# A nanobody against a pentapeptide repeat protein

The binder covers the strands and loops near the C-terminal end of its target, a pentapeptide repeat-containing protein from unclassified Candidatus Peregrinibacteria. This surface mixes exposed backbone with aromatic, aliphatic and polar side chains.

Target sequence, possibly one domain of the protein: MDVDAFIKFIETNDVLTGKFEFCRNEDLMDLDFVNKRFVDFELRGGDYASGSFINCTFDRVLFKDLTLVGVSFGNCDFIDCKLSNVESDFSLSNCRIGHFTTTQESF

Starting nanobody: QVQLQESGGGLVQAGGSLRLSCAASGSDSRISTADWDRQAPGKQRELVATIDSDGDTYYADSVKGRFTISRDNAKNTVYLQMNSLKPEDTAVYYCNALMISSSGNAKAYWGQGTQVTVSS

Predicted starting complex, target first:
């Protein structure tokens, strides 16, 4: 997936669905997502460090084979989400975590 | 700093019961969500049960009605009560958790696994 196309997709839509794949180390750092609703969304690969999600909803979202270290989530809701093989250490401020699973499938 | 310590595995006869425990240790981190996975030899890892921060639970069809996931927030511990065990439940059971510190940092942790062996 082309990074510039992905960014334009995000910028032009408030409700986001689909499957997006990048190499694990693809530079997606410093991205800010505001007022987005991710629904039935798969994000595979990428390094999102120093980015943020503000006032976002994640409904049935899979984060797979990617890095969220140093990402901040503010005023977000997570509903039926999954982290699979994700490098974590992200911050949460005023977030609701509903049904949310973690796994490392490459054991 | 944070560690997940699994216990309670072992050898048991079919029809028996075991209780697995997963205790989180760390100064100020709390279990937000947790789940138990299992992996039998030659098989893919599968989700067994999950419990969220509100205490709502979800189960794989293969264990529904026999296994119960629960939590004790005061002890920062998650449990898996396994009743009516069958030989097909034989696997390494892993505890996984999203841990949240008092500063709001979230980090996923995985246990080392505990062997459950059910003899016929």
């Amino acid at each position: 997936m082309d990074v510039d196309a992905f960014i334009k997709f995000i910028e032009t839509n408030d409700v986001l669905t689909g499957k997006f794949e990048f190499c694990r180390n693809e530079d997606l750092m410093d991205l800010d997502f505001v007022n987005k609703r991710f629904v039935d969304f798969e994000l595979r690969g990428g390094d999102y460090a120093s980015g943020s999600f503000i006032n976002c909803t994640f409904d049935r979202v899979l984060f797979k084979d990617l890095t969220l270290v140093g990402v901040s989530f503010g005023n977000c809701d997570f509903i039926d989400c999954k982290l699979s093989n994700v490098e974590s250490d992200f911050s949460l401020s005023n977030c609701r975590i509903g049904h949310f699973t973690t796994t490392q499938e490459s054991f | 700093q944070v560690q997940l310590q699994e216990s309670g595995g072992g050898l048991v006869q079919a029809g028996g019961s075991l209780r697995l425990s997963c205790a989180a240790s760390g100064s100020d981190s709390r279990i937000s969500t947790a789940d138990w996975d299992r992996q039998a030899p030659g098989k893919q890892r599968e989700l067994v049960a999950t419990i969220d921060s509100d205490g709502d639970t979800y189960y794989a069809d293969s264990v529904k009605g026999r296994f119960t996931i629960s939590r004790d927030n005061a002890k920062n511990t998650v449990y898996l009560q396994m009743n009516s065990l069958k030989p097909e439940d034989t696997a390494v059971y892993y505890c996984n958790a999203l841990m949240i510190s008092s500063s709001g940092n979230a980090k996923a942790y995985w246990g080392q696994g505990t062997q459950v062996t059910v003899s016929s």

All structures and outcomes here come from computation, and none from experiment. Residues are numbered sequentially along each chain, with no antibody numbering scheme, and belong to the binder unless marked as the target's. Each mutant is made from, and compared with, the best design so far, called the incumbent.

## CDR1 and CDR3 along the target's strands

Problem: What happens when D35Y in CDR1 joins I100Q and G104R in CDR3?

Solution: The mutant underperforms badly in silico, with no reliable binding pose. In the starting design, D35 grazes target T101 and T102, I100 rests against target L92, and G104 forms a backbone hydrogen bond with that leucine. Putting polar groups beside a hydrophobic side chain may be costly, but the substitutions cannot be judged separately.

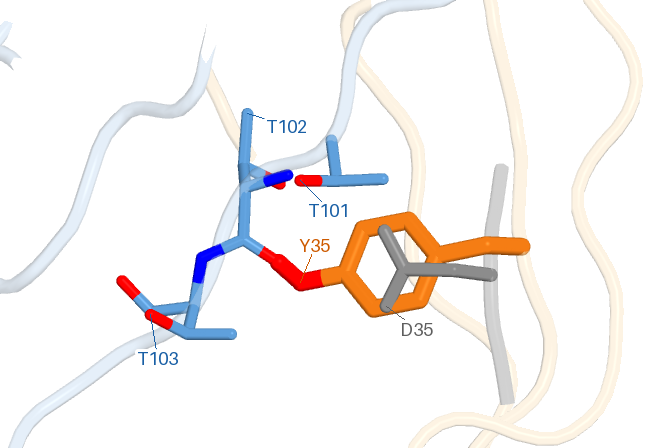
D35Y near target T101, T102 and T103, with the old side chain gray, the new one orange and target residues blue. Each close-up shows one of several predicted models, with close polar atoms joined by dashes; the description keeps to bonds found in a majority of the models.

Problem: How does A108N in CDR3 fare alone?

Solution: The modelled interaction gets much weaker, and the placement becomes uncertain. A108 hydrogen-bonds through its backbone to target S88 and sits against target T102. With the rest of the binder unchanged, a larger, polar side chain may not fit there.

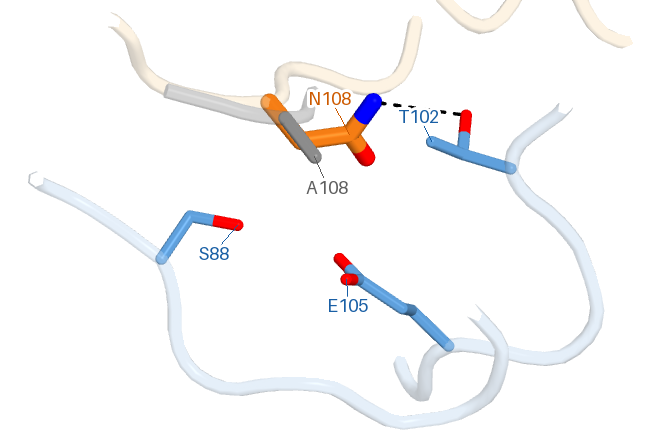
A108N with target S88, T102 and E105.

## CDR2 and its neighbours

Problem: What do S32G in CDR1 and S53N in CDR2 do together?

Solution: The mutant roughly ties in silico, so the incumbent stays. Glycine gives up S32's faint contact with target I97, and N53 only brushes that residue, losing the serine's hydrogen bond to its backbone. K107 meanwhile settles against target S88. The lost bond seems dispensable in this pose.

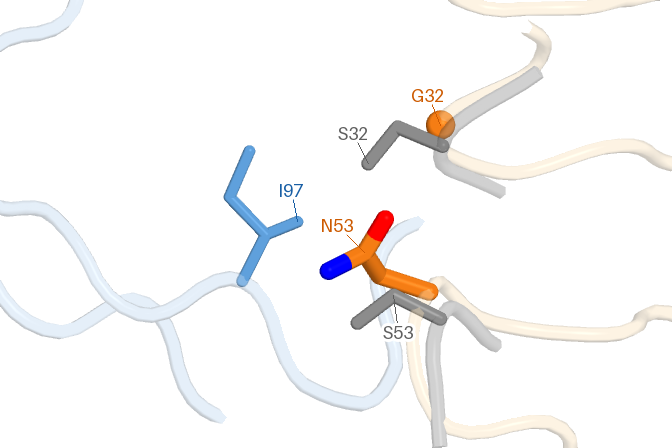
S53N and S32G beside target I97.

Problem: Does Y58H in CDR2 make a difference?

Solution: The modelled interaction is essentially unchanged, and the substitution is not kept. Histidine lies against target H99, as tyrosine does. T50 gains a hydrogen bond to target H99 and W110 to the backbone of target T103, while D52 leaves target G98. The smaller ring apparently serves equally well.

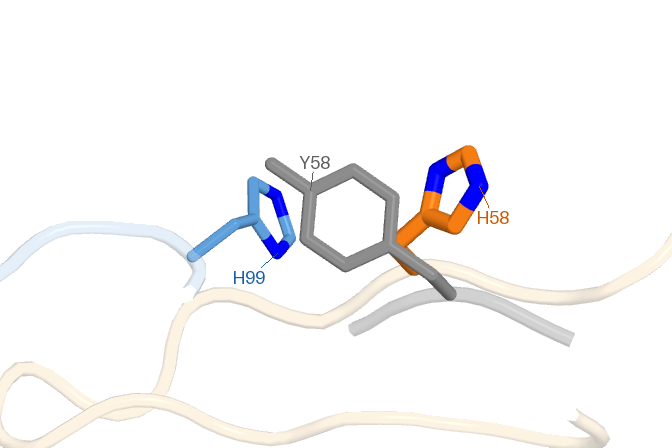
Y58H beside target H99.

## Backbone pairing by CDR3

Problem: What follows from combining D35F, D54E and A106S, spread across the CDRs?

Solution: In silico this mutant falls far behind, and no convincing complex emerges. D35 touches the target lightly and D54 has no lasting contact. A106, however, pairs its backbone with target D89 and F90 and nestles against target F90 and L92. A hydroxyl may suit that greasy spot poorly, though the bulky F35 could also be responsible.

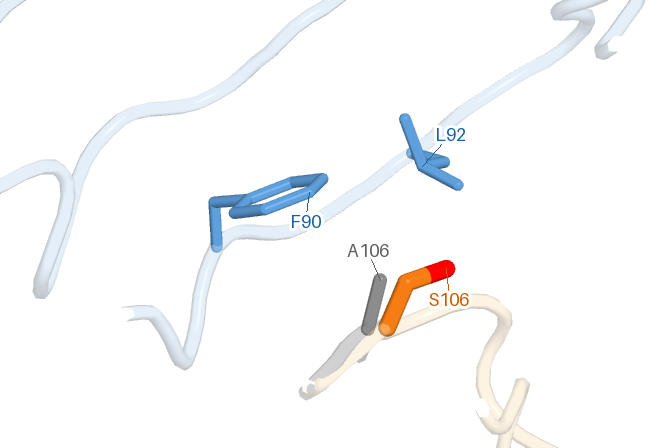
A106S near target F90 and L92, with the mutant laid onto the earlier design's pose.

Problem: How does CDR3 respond to G104I, N105W and A108N?

Solution: A far weaker modelled interaction results, without a dependable pose. In the incumbent, G104 and A108 make backbone hydrogen bonds to target L92 and S88, while N105 skims target D89, F90 and S91. A108N already fails alone in this background, so little can be concluded about the other substitutions.

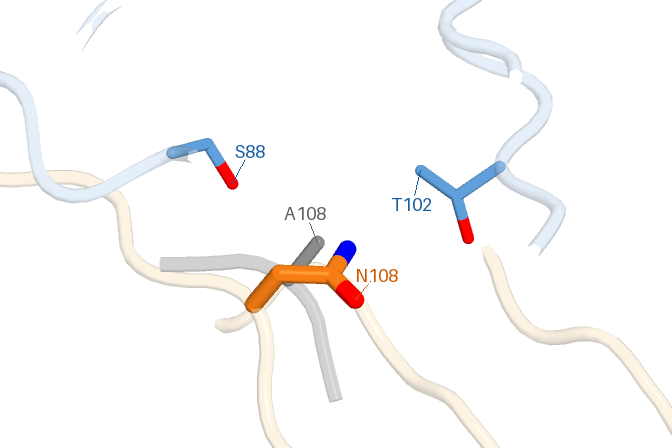
A108N with target S88 and T102.

## Around target H99 and F100

Problem: What comes of pairing D52S with Y58E in CDR2?

Solution: The mutant outperforms in silico and becomes the incumbent, carrying both substitutions forward. Position 52 moves its contact from target G98 to H99, E58 keeps the tyrosine's contact with that histidine, and T50 loses its own. Relocating an acidic group around the histidine may help, but neither substitution is tested alone.

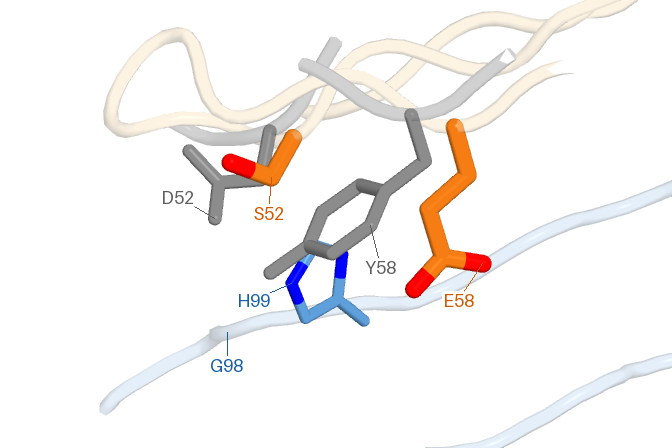
D52S and Y58E with target G98 and H99.

Problem: What is the effect of D56Q in CDR2 with L98Y in CDR3?

Solution: The modelled interaction weakens sharply, leaving no trustworthy pose. D56 lies against target H99, and L98 fits against target F100 and T102. Tyrosine's rigid ring and hydroxyl may be a poor match for the leucine's space, although D56Q could contribute.

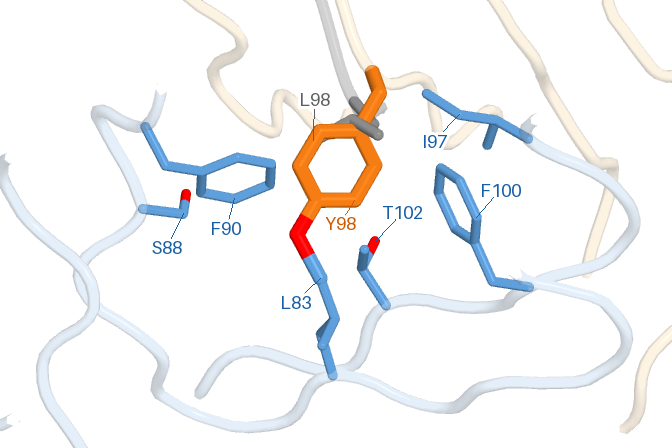
L98Y among target L83, S88, F90, I97, F100 and T102.

Problem: How do T33R, S53N and A97Q, one in each CDR, fare together?

Solution: They underperform heavily in silico, and the binder finds no settled position. T33 contacts target F100 and hydrogen-bonds to its backbone, S53 bonds to the backbone of target I97, and A97 grazes target T102. Since S53N is tolerated in an earlier mutant, crowding by arginine or glutamine is the likelier cause.

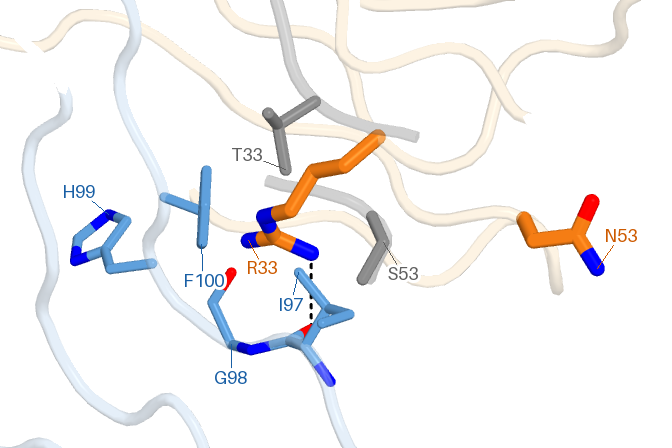
T33R and S53N near target I97, G98, H99 and F100.

Problem: What about S32N, S53T and A97T in the same region?

Solution: The modelled interaction holds about level, and the incumbent remains. N32 and T53 only brush target I97, so the serine's hydrogen bond at position 53 disappears. In possible compensation, T97 makes a backbone hydrogen bond to target T102, T50 bonds to target H99, and L47 and N96 reach target T101 and T102 respectively.

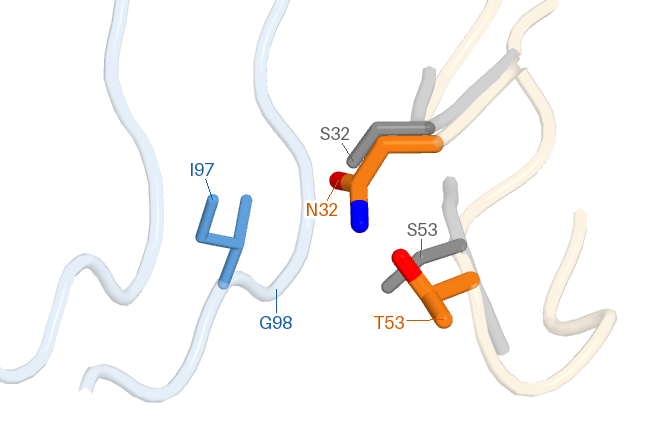
S53T and S32N with target I97 and G98.

## Polar contacts across the strands

Problem: What happens with D35E in CDR1 plus N105R and A108N in CDR3?

Solution: The modelled interaction gets stronger, and this mutant takes over as the incumbent with all its substitutions. The pose shifts. Where D35 engages target T101 and T102, the longer E35 reaches target T103 and the backbone of target Q104. R105 turns a hydrogen bond with target D89 into a salt bridge, and N108 hydrogen-bonds to target S88 and Q104. T33 slides from target F100 to T101 and T102.

The shift may explain why A108N, so damaging alone, is now accommodated, but no single substitution can take the credit.

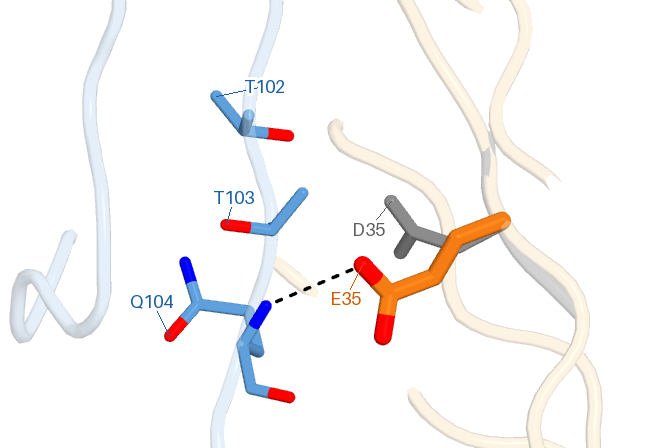
D35E with target T102, T103 and Q104, with the old binder laid onto the new pose.

Problem: How does this pose take S53E in CDR2?

Solution: The mutant underperforms by a wide margin in silico and has no credible pose. S53 now tucks against target F100 and hydrogen-bonds to the backbone of target G98 and F100. Glutamate is probably too long for this closer fit, and cannot donate a hydrogen bond as the serine hydroxyl does.

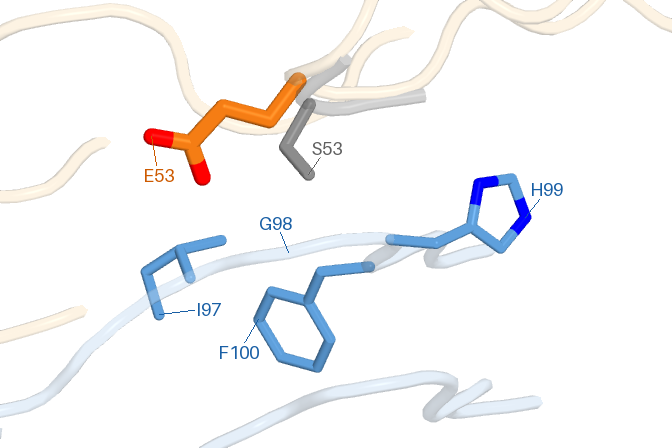
S53E near target I97, G98, H99 and F100, with the mutant laid onto the earlier design's pose.

## The aromatic patch and its borders

Problem: What do D54G in CDR2 and L98F in CDR3 bring?

Solution: They bring a much weaker modelled interaction and an unresolved binding mode. Glycine removes the side chain with which D54 touches and hydrogen-bonds to target H99. Phenylalanine keeps position 98 hydrophobic but alters its shape against target F100. Either change could be responsible.

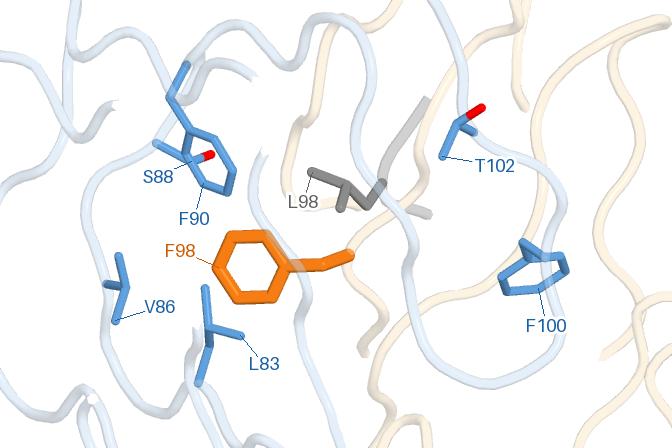
L98F among target L83, V86, S88, F90, F100 and T102.

Problem: What results from T33V in CDR1 with N96P and R105N in CDR3?

Solution: The mutant underperforms severely in silico. V33 adds target F100 to the threonine's contacts and P96 presses against target Q104, but N105 loses the salt bridge with target D89. R45 and W110 also part from target S106 and Q104. These losses, or proline's constraint on the backbone, may outweigh the added packing.

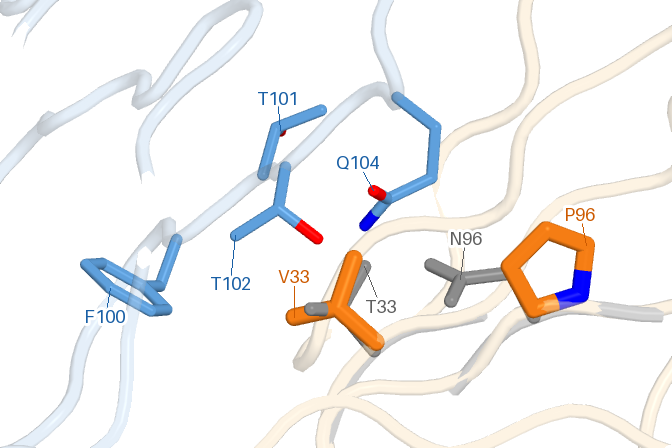
T33V and N96P with target F100, T101, T102 and Q104.

Problem: How do G104F and R105I in CDR3 compare with the incumbent?

Solution: They come out about even in silico and are not adopted. F104 keeps the backbone hydrogen bond with target L92 and adds packing against it. I105 trades the salt bridge for contact with target D89 and S91, while N108 loses its bond to target S88. The salt bridge thus appears replaceable, at least when new packing accompanies its loss.

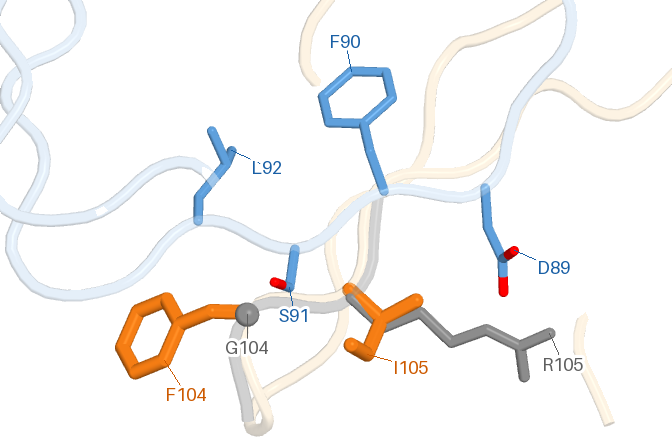
G104F and R105I with target D89, F90, S91 and L92.

Problem: What does L98T in CDR3 do by itself?

Solution: The modelled interaction becomes far weaker, with no well-defined complex. Threonine is shorter and more polar than the leucine lying against target F100. Taken with the tyrosine and phenylalanine mutants, this suggests that the site needs leucine's shape as well as its hydrophobicity.

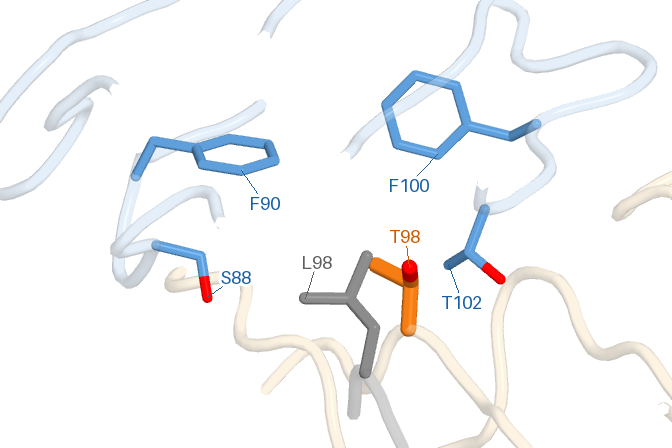
L98T near target S88, F90, F100 and T102.

## Acidic side chains in CDR1 and CDR2

Problem: What changes with E35L in CDR1?

Solution: In silico the two designs are on a par, so E35 stays. Leucine preserves contact with target T103 but cannot hydrogen-bond to the backbone of target Q104. New contacts from T33 to target F100 and from L47 to target T103 may offset this, and the charge appears optional.

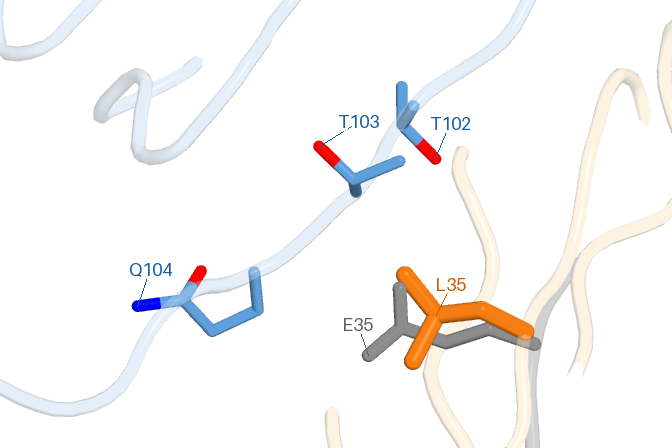
E35L with target T102, T103 and Q104.

Problem: How does D56I in CDR2 perform?

Solution: It outperforms the incumbent in silico and is kept. Both side chains lie against target H99, but isoleucine offers the ring a nonpolar surface and probably costs less to bury. Elsewhere, T33 gains a hydrogen bond to the backbone of target T102 and L47 reaches target T103 and E105, while R45 loses target S106 and N108 its bond to target Q104.

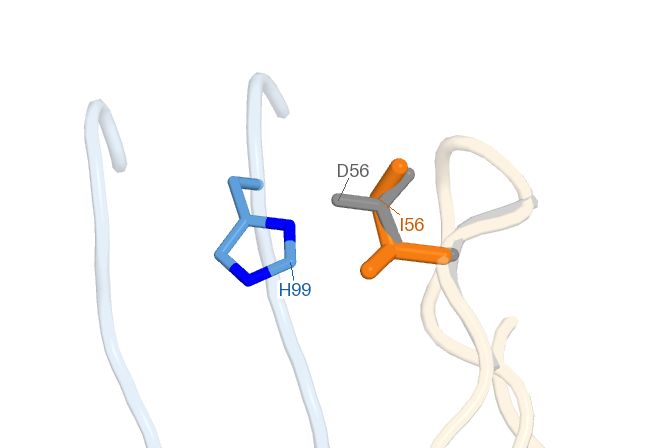
D56I beside target H99.

## What this target wants from a binder

The best design carries D35E, D52S, D56I, Y58E, N105R and A108N. It far outperforms the starting nanobody in silico, and its interface is predicted with confidence.

Its sequence: QVQLQESGGGLVQAGGSLRLSCAASGSDSRISTAEWDRQAPGKQRELVATISSDGITEYADSVKGRFTISRDNAKNTVYLQMNSLKPEDTAVYYCNALMISSSGRAKNYWGQGTQVTVSS

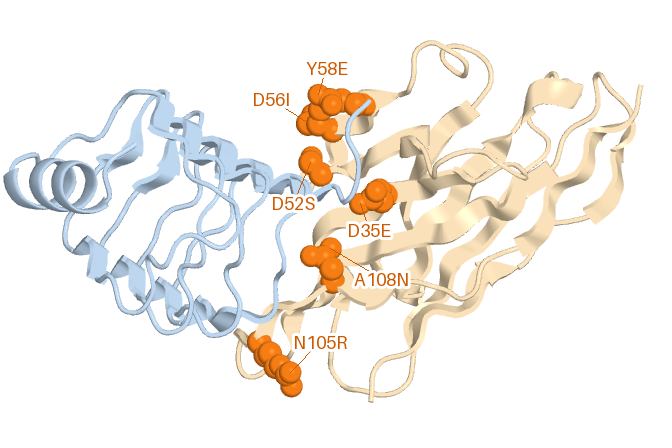
The whole final complex, target pale blue and binder pale orange, with side chains that differ from the start as orange spheres.

The predictions favor a CDR3 that pairs backbone to backbone with target D89, F90 and L92 through A106 and G104, backed by aliphatic side chains. L98 meets target F90, F100 and T102, and I100 covers target L92. Position 105 can offer arginine to target D89, or isoleucine when accompanied by F104.

In CDR2, they favor a small hydrogen-bonding serine at 53, with polar D54 and hydrophobic I56 against target H99. T33 and E35 engage target T101 to Q104, although leucine also serves at 35. L47, T50, E58 and A60 surround target F107.

The clearest things to avoid, according to the predictions, are threonine at 98, glutamate at 53, and A108N without its accompanying substitutions. Aromatic rings at 35 or 98 also appear only in much weaker modelled interactions, though always alongside other changes.